# Minibinder variants against a Pseudomonas NTF2 family protein

The target is a nuclear transport factor 2 (NTF2) family protein from Pseudomonas.

Target sequence: MITKRALSLCALMLVSTTFTAHAENIDNKQLVLDFTHLAFEKKHLREAFDRYIAPDYIQHNPQAPDGAEAALQFLEGFQRQFPQASYDIQRIASDGNLVFLHVHARTTPDDRGMAVVDIFRLDNGRIVEHWDVIQPVPEQSVSKHPMF

Starting binder sequence: MKKTEADKHRDHKEALAAVLEEFQAAVAGSEEKMAMYRKMKAEFEKVKDDPSALKLFVFQFML

Here is the predicted structure of the unmutated complex.
């Protein structure tokens, strides 16, 4: 008799916590994929930034300042100079509010480009913080496997 | 026609110089943002003639 009542109470508590977690679950990977598609494939940068980027987002790249407007100005200039630039996502993962993208980035189709890891922190459906790691794709490789 | 490595270096250098010039014009009214521009310009001047270093710097602006 005690076991049946204890089981019923635990089931009610589990249902309550499940509803709370489900109601607040935001798919941060999909949000980042939607941002990158709009920004880098469609090249609708201002719309992408207005929808997905916090205006005062924190930038950890040592060559760039904080804030969405500075990033947007550089990206718009970059896309004018390289209209065929590509952002080819190889792998995506998340850890809590962090999303990690493994990317082959090129300025033109004939550029070997860079291996990039972009790291975004999401808060309430917006990108609020960014880090990156960049490695050149070499002309020759000791490895028999491609970098991607 | 396939571009040479020297052609790609020149294109990256010219493109980044243009991007920095546009940024300077956009931020000319803010001393704080002009200080940021001066740091970015100084870094560009250090790396612009080293193809590997310039390429790394260019990709900072790709996101």
């Amino acid at each position: 008799m005690i076991t049946k009542r204890a089981l019923s109470l635990c089931a009610l508590m589990l249902v309550s916590t499940t509803f709370t977690a489900h109601a607040e679950n935001i798919d941060n990977k999909q949000l980042v994929l939607d941002f990158t598609h709009l920004a880098f494939e469609k090249k609708h940068l201002r719309e992408a930034f207005d929808r997905y980027i916090a205006p005062d987002y924190i930038q950890h790249n040592p060559q760039a300042p904080d804030g969405a407007e500075a990033a947007l100005q550089f990206l718009e200039g970059f896309q004018r100079q390289f209209p065929q630039a590509s952002y080819d996502i190889q792998r995506i993962a998340s850890d809590g509010n962090l999303v990690f993208l493994h990317v082959h980035a090129r300025t033109t189709p004939d550029d070997r480009g860079m291996a990039v890891v972009d790291i975004f922190r999401l808060d309430n459906g917006r990108i609020v913080e960014h880090w990156d790691v960049i490695q050149p794709v070499p002309e020759q490789s000791v490895s028999k496997h491609p970098m991607f | 026609m396939k571009k040479t490595e020297a052609d790609k270096h020149r294109d990256h250098k010219e493109a980044l110089a243009a991007v920095l010039e546009e940024f300077q014009a956009a931020v000319a009214g803010s001393e704080e943002k002009m200080a940021m521009y001066r740091k970015m310009k100084a870094e560009f001047e250090k790396v612009k003639d080293d193809p590997s270093a310039l390429k790394l710097f260019v990709f900072q602006f790709m996101l």

Every structure and every effect on binding described here comes from computational prediction, and none has been measured.

## 1. L63V

What happens when the binder's C-terminal leucine is shortened to valine?

Result: L63V ranks about level with the starting design, which remains the reference, the best design so far and the basis of the next variant. Leu63 lies against the target's Phe35, Phe40, Leu75 and Phe120, while valine reaches only Phe40. The extra hydrophobic contact apparently adds little.

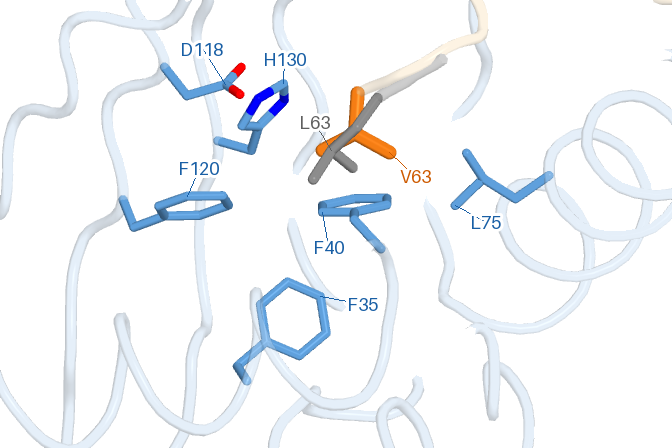
L63V near target Phe35, Phe40, Leu75 and Phe120, with the old side chain gray, the new one orange and target residues blue. Only one of the repeated predictions is pictured each time, with dashes for its possible hydrogen bonds; the text goes by what most predictions agree on, which may be fewer bonds.

## 2. K8R

How does arginine compare with Lys8 in the binder's first helix?

Result: K8R leaves predicted affinity about the same and is not kept. Like lysine, arginine touches target Asp110 and hydrogen-bonds to its backbone. It adds a salt bridge to Asp110 and contact with target Asp111, but such charge pairing may gain little where it competes with water.

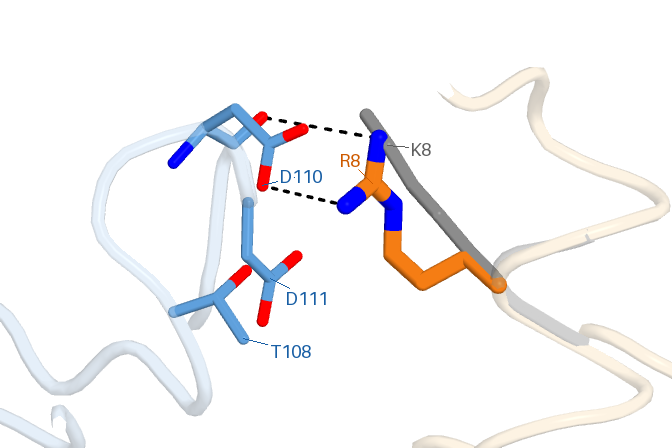
K8R beside target Thr108, Asp110 and Asp111.

## 3. K8L

What if the binder's Lys8 becomes an uncharged leucine?

Result: K8L is a better predicted binder and becomes the reference. Leucine gives up the hydrogen bond to target Asp110 and rests against Asp111. Elsewhere, binder Lys3 gains contact with Asp110, and the backbones of binder Gln60 and Leu63 hydrogen-bond to target Asn61 and His130, respectively. The benefit may come from how the whole binder settles.

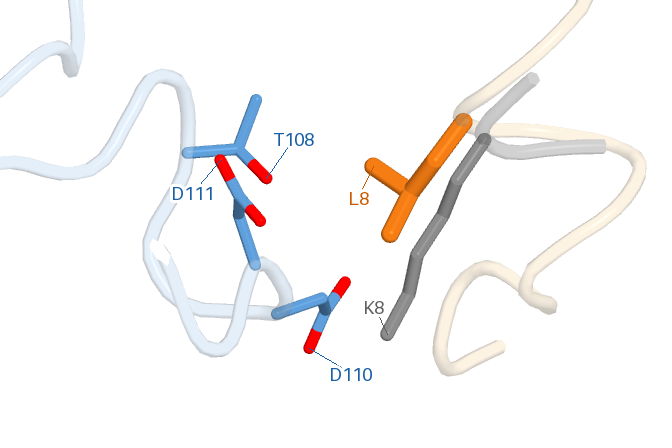
K8L with target Thr108, Asp110 and Asp111.

## 4. K3R

Does it matter whether lysine or arginine occupies position 3, in the binder's N-terminal loop?

Result: K3R makes no appreciable difference to the ranking, so Lys3 stays. The side chain trades contact with target Asp110 for Thr108, while the hydrogen bond from its backbone to Asp110 persists. That bond needs no particular side chain, which may explain the tolerance.

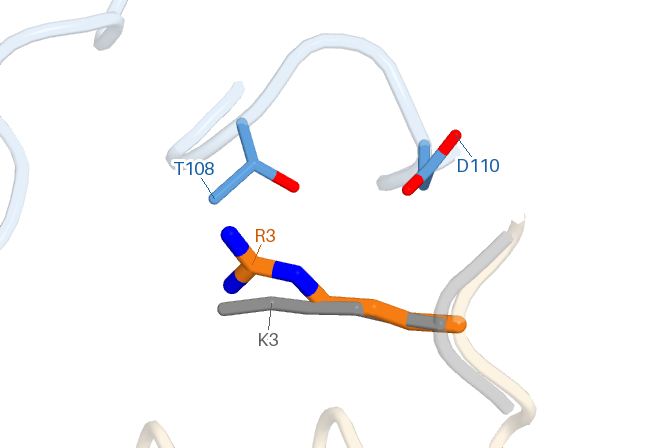
K3R next to target Thr108 and Asp110.

## 5. F59H and F61N

How does the binder fare with histidine and asparagine replacing Phe59 and Phe61 in its third helix?

Result: Together, F59H and F61N are predicted to impair binding, and neither is kept. His59 retains most of phenylalanine's neighbors and hydrogen-bonds to target Asp111, but loses target Thr107. Asn61 still touches target Phe74, while binder Gln60 loses its hydrogen bond to the target's Asn61. Polar groups probably suit these partly hydrophobic surfaces less well, though the cost cannot be assigned to either mutation.

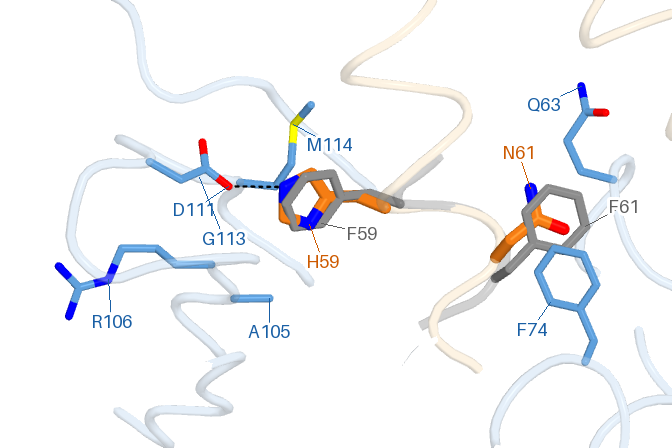
F59H and F61N among target Gln63, Phe74, Ala105, Arg106, Asp111 and Met114.

## 6. F61L

What does leucine do in place of the binder's Phe61?

Result: Predicted affinity rises with F61L, which joins K8L in the reference. The phenylalanine ring leans on target Phe74, whereas leucine meets target Gln63, Ala64 and Phe78. Binder Met62 now reaches target Thr107, and binder Leu63 reaches Tyr87 and Ala105 while leaving Phe35. A smaller side chain that is still hydrophobic may let the end of the helix seat more comfortably.

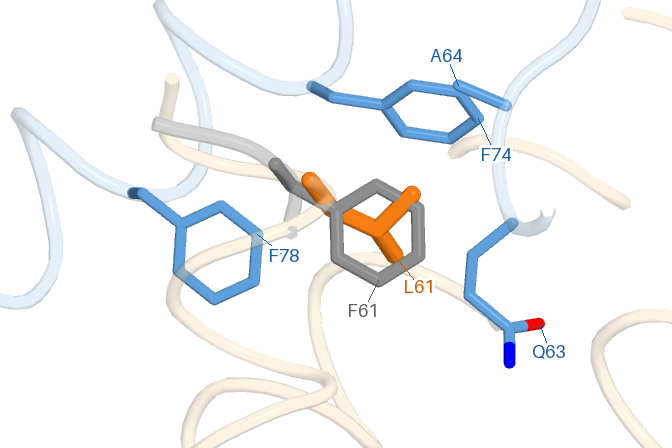
F61L surrounded by target Gln63, Ala64, Phe74 and Phe78.

## 7. Q60N and L61F

What follows from shortening binder Gln60 to asparagine while returning position 61 to phenylalanine?

Result: The variant with Q60N and L61F ranks lower and is set aside. Asn60 makes a side-chain hydrogen bond to target Asn61. Phe61 goes back to target Phe74, and binder Leu63 loses target Tyr87 and Ala105. Undoing F61L could account for the decline, so the effect of Q60N itself is unknown.

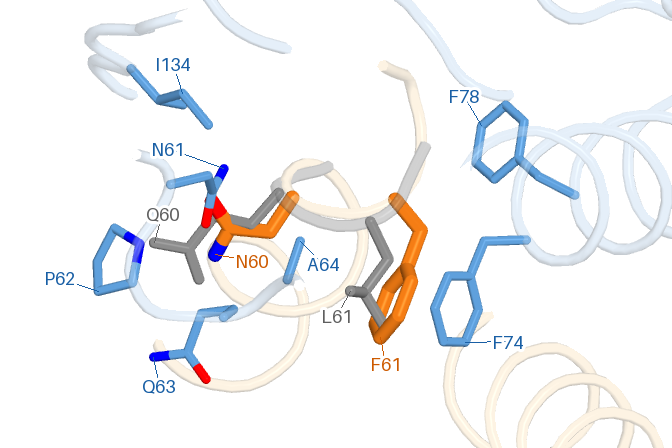
Q60N and L61F with target Asn61, Gln63, Ala64, Phe74 and Phe78.

## 8. L8H

How does histidine compare with leucine at binder position 8?

Result: L8H is expected to bind about as well as the reference, which keeps Leu8. Histidine preserves the contact with target Asp111 and adds Asp110, as binder Lys2 moves off Asp110. With leucine and histidine level, and lysine and arginine behind, this position seems to need no positive charge despite its acidic neighbors.

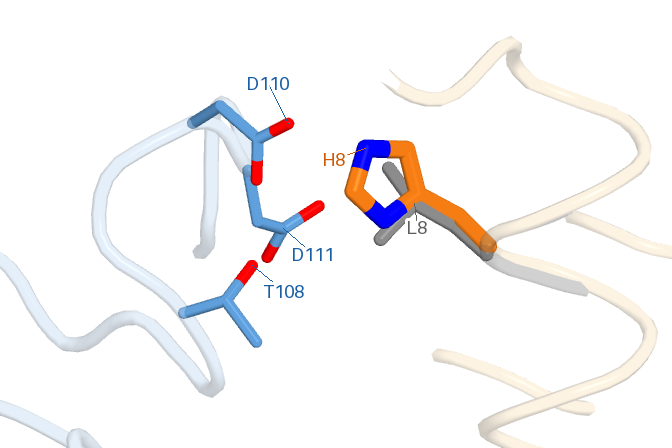
L8H alongside target Thr108, Asp110 and Asp111.

## 9. H12K and V19A

What happens when His12 becomes lysine and Val19 becomes alanine, both in the binder's first helix?

Result: H12K with V19A is predicted to improve binding, and both are carried forward. His12 touches target Phe82 and hydrogen-bonds to Thr107; lysine instead forms a salt bridge with target Asp111. Val19 contacts target Phe74, Gly77 and Phe78, whereas alanine sits against Gln81. That target glutamine also gains contact with binder Ala18 and a hydrogen bond with binder Glu22. The charge pair, a closer approach to Gln81, or both may be responsible.

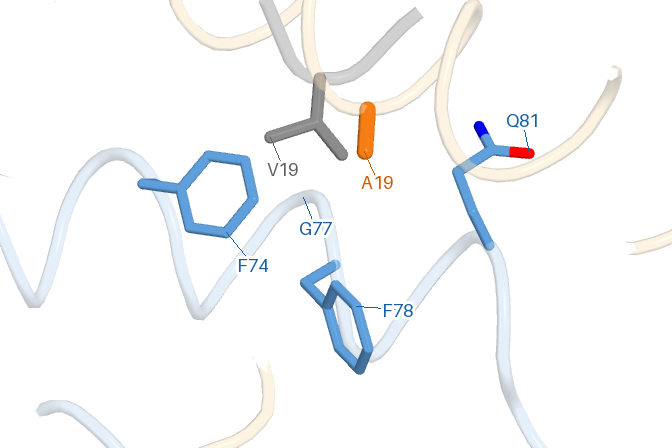
V19A near target Phe74, Gly77, Phe78 and Gln81.

## 10. K2V

Does replacing Lys2 with valine, near the binder's N-terminus, change anything?

Result: Predicted binding is essentially unchanged by K2V, and the reference stands. Either side chain merely grazes target Asp110, so there is probably little interaction to gain or lose.

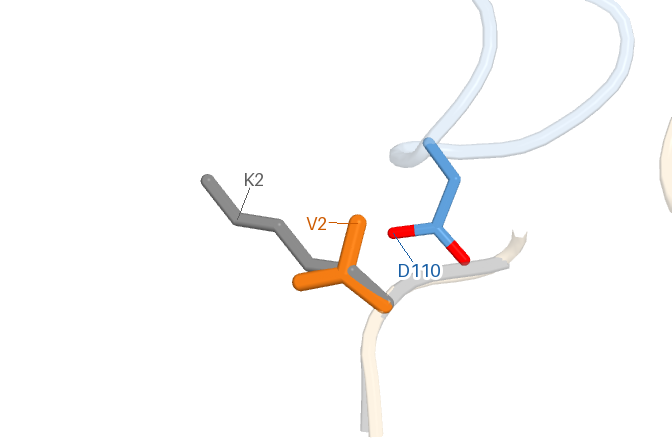
K2V beside target Asp110.

## 11. K55Q and L63D

What is the effect of glutamine at position 55, in the binder's third helix, combined with aspartate at its C-terminus?

Result: K55Q with L63D gives a poorer predicted binder, and both are dropped. Gln55 replaces lysine's salt bridge to target Asp111 with a hydrogen bond and loses the bond to the backbone of target Gly113. Asp63 gives up leucine's contact with target Phe40 and brings negative charge close to target Asp118 and Asp132. The lost attraction and the new repulsion are both plausible causes.

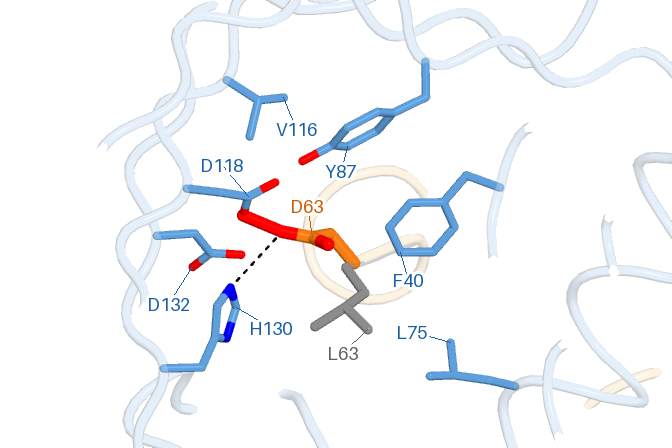
L63D among target Phe40, Asp118, His130 and Asp132.

## 12. M36R

How does arginine fare in place of Met36, in the binder's second helix?

Result: Predicted affinity falls sharply with M36R, so Met36 stays. Methionine lies along target Pro65 and Asp66. Arginine keeps Pro65 and hydrogen-bonds to the backbone of target Ala70, but loses Asp66, and binder Ala18 and Ala19 part from target Gln81. Accommodating a long, charged group here may shift the binder and cost more than the hydrogen bond returns.

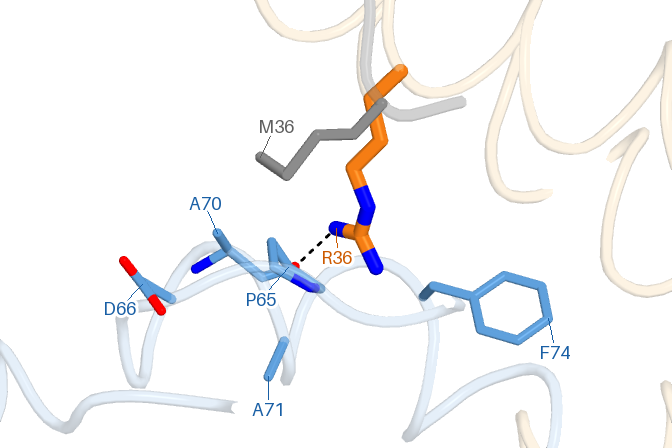
M36R with target Pro65, Asp66, Ala70 and Phe74.

## 13. M36Y

What about tyrosine at the same binder position?

Result: M36Y ranks lower than the reference, though less severely than M36R, and is not kept. Tyrosine contacts target Ala64 and Pro65 and hydrogen-bonds to the backbone of Gln63. Again the Asp66 contact goes, and binder Ala18 and Ala19 leave target Gln81. Both replacements are larger and more polar than methionine, suggesting that a slim, nonpolar side chain fits better.

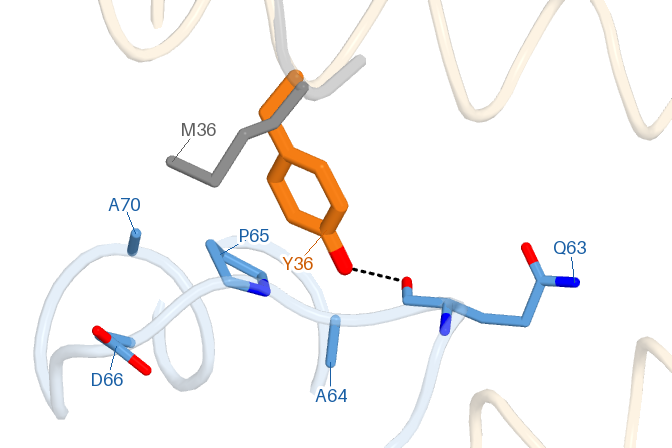
M36Y near target Gln63, Ala64, Pro65 and Asp66.

## 14. K12M

What happens when binder Lys12 becomes methionine, similar in shape but uncharged?

Result: K12M is expected to be a weaker binder, and lysine is retained. Methionine touches target Phe82 and Thr107, as the original histidine does, but cannot form the salt bridge with Asp111. Since only position 12 changes, this supports a role for the charge, although it does not settle how much V19A contributes in variant 9.

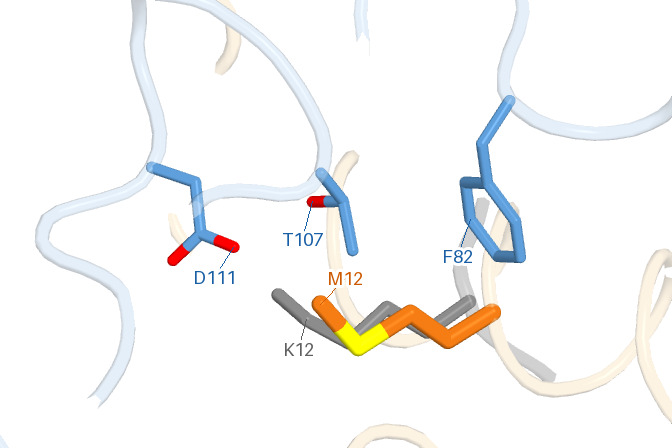
K12M with target Phe82, Thr107 and Asp111.

## 15. E43R and K55A

How does the binder respond to arginine for Glu43 in its second helix and alanine for Lys55 in its third?

Result: The combination of E43R and K55A is predicted to impair binding, leaving the reference as it is. Glu43 rests against target Gln63, which arginine hardly reaches. Ala55 only brushes target Met114, giving up the salt bridge to Asp111 and the hydrogen bond to Gly113. Both variants that remove Lys55 rank lower, which hints that it matters, but each carries a second mutation.

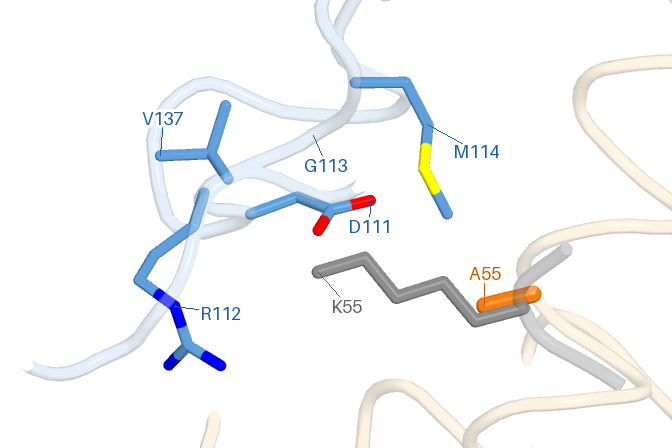
K55A beside target Asp111, Arg112, Gly113 and Met114.

## 16. M40I

What does isoleucine do in place of Met40, in the binder's second helix?

Result: M40I ranks far lower and is discarded. Methionine extends to target Pro65 and Phe74; isoleucine reaches neither and only skims Gln63. Binder Phe23 also loses target Pro65, and binder Lys33 loses target Ala70. Both side chains are hydrophobic, so methionine's length and unbranched shape probably make the difference.

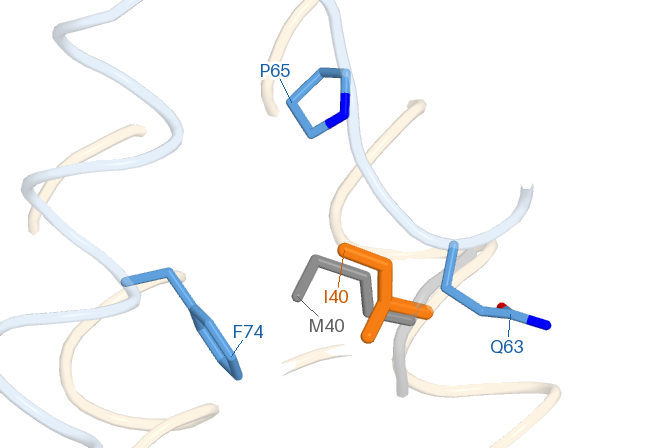
M40I near target Gln63, Pro65 and Phe74.

## 17. L63A

What if the binder's terminal Leu63 is trimmed to alanine?

Result: L63A ranks about the same as the reference, which keeps leucine. Alanine touches target Val116 instead of Phe40. Together with L63V, this suggests that side-chain bulk matters little here.

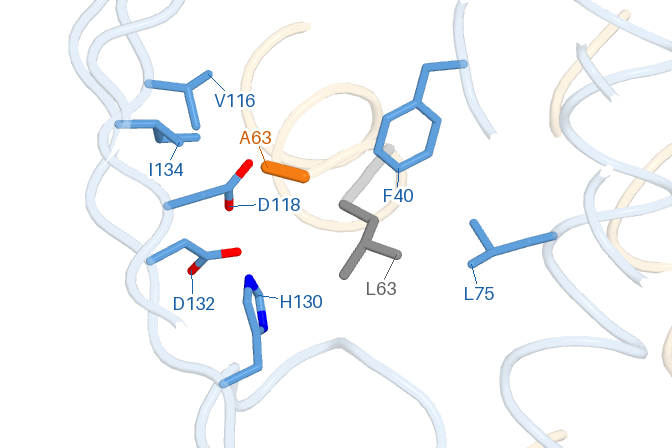
L63A among target Phe40, Val116, Asp118 and Asp132.

## 18. L61E

How does glutamate compare with leucine at binder position 61?

Result: L61E is a much poorer predicted binder, so Leu61 stays. In the current reference, leucine contacts target Gln63 and Phe74, and glutamate does too, so these neighbors alone do not explain the drop. A likely cause is the cost of taking a charge out of water to sit beside an aromatic ring. Binder Phe23 and Lys33 also lose target Pro65 and Ala70, respectively.

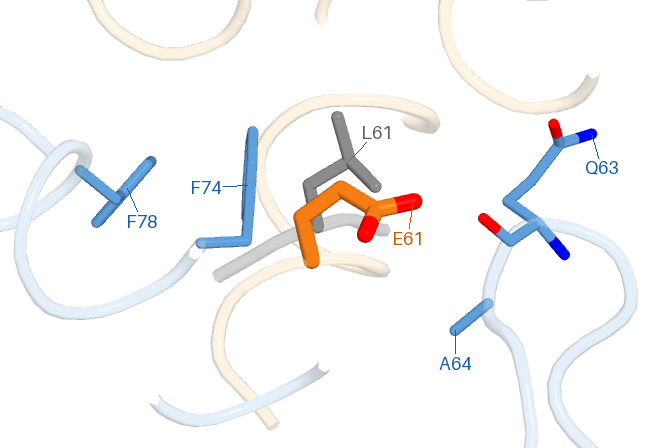
L61E with target Gln63, Ala64, Phe74 and Phe78.

## 19. A19V and L61H

What happens when binder position 19 returns to valine and Leu61 becomes histidine?

Result: With A19V and L61H, predicted affinity falls steeply, and neither is kept. Val19 regains target Phe74 and Gly77 while still touching Gln81. His61 keeps leucine's neighbors and adds a hydrogen bond to the backbone of target Gln63, but binder Phe23 loses target Pro65, and binder Lys33 loses target Ala70 and Gln73. A penalty for polarity at position 61 would agree with L61E, although valine may share the responsibility.

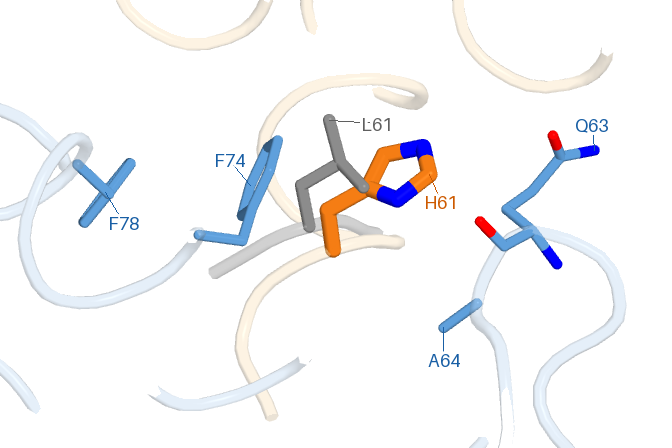
L61H beside target Gln63, Ala64, Phe74 and Phe78.

## The highest-ranked design

Variant 9 is the best of the series. It carries K8L, H12K, V19A and F61L, ranks far higher than the starting design, and has a confidently predicted interface.

Final binder sequence: MKKTEADLHRDKKEALAAALEEFQAAVAGSEEKMAMYRKMKAEFEKVKDDPSALKLFVFQLML

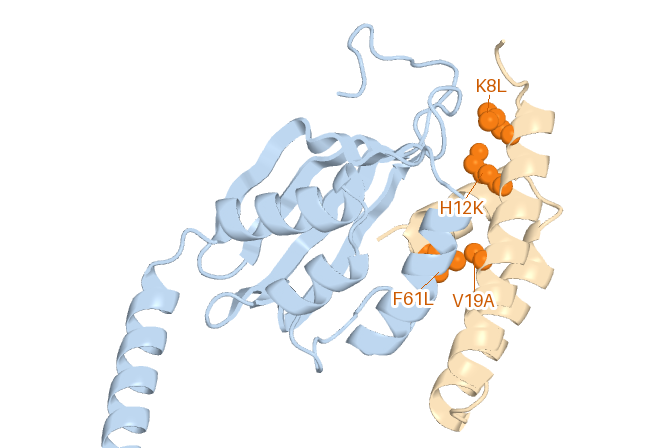
The final complex, with the target pale blue, the binder pale orange and the side chains that differ from the start as orange spheres.

## What this target wants from a binder

The predictions favor nonpolar side chains of the right shape against the target surface around Gln63, Pro65 and Phe74. On the binder, that means methionine at positions 36 and 40, and leucine in preference to phenylalanine at 61. Binder Phe23, Val58, Phe59 and Met62 extend the hydrophobic contact, though none is tested alone.

At the target's acidic loop, the predictions favor binder Lys12, and possibly Lys55, paired with Asp111. Binder position 8 does better with leucine or histidine than with a positive charge. Alanine at 19, facing target Gln81, is favored in combination with Lys12. Binder positions 2 and 3 tolerate the mutations tried, and 63 accepts smaller nonpolar residues.

The predictions most clearly disfavor arginine at binder position 36, isoleucine at 40 and glutamate at 61, followed by tyrosine at 36 and methionine at 12. Paired mutations also caution against polar residues at 59 and 61, and against an acidic side chain near target Asp118 and Asp132. An added hydrogen bond or salt bridge is not enough to raise predicted affinity, so the safer choices are those that preserve the surrounding hydrophobic fit.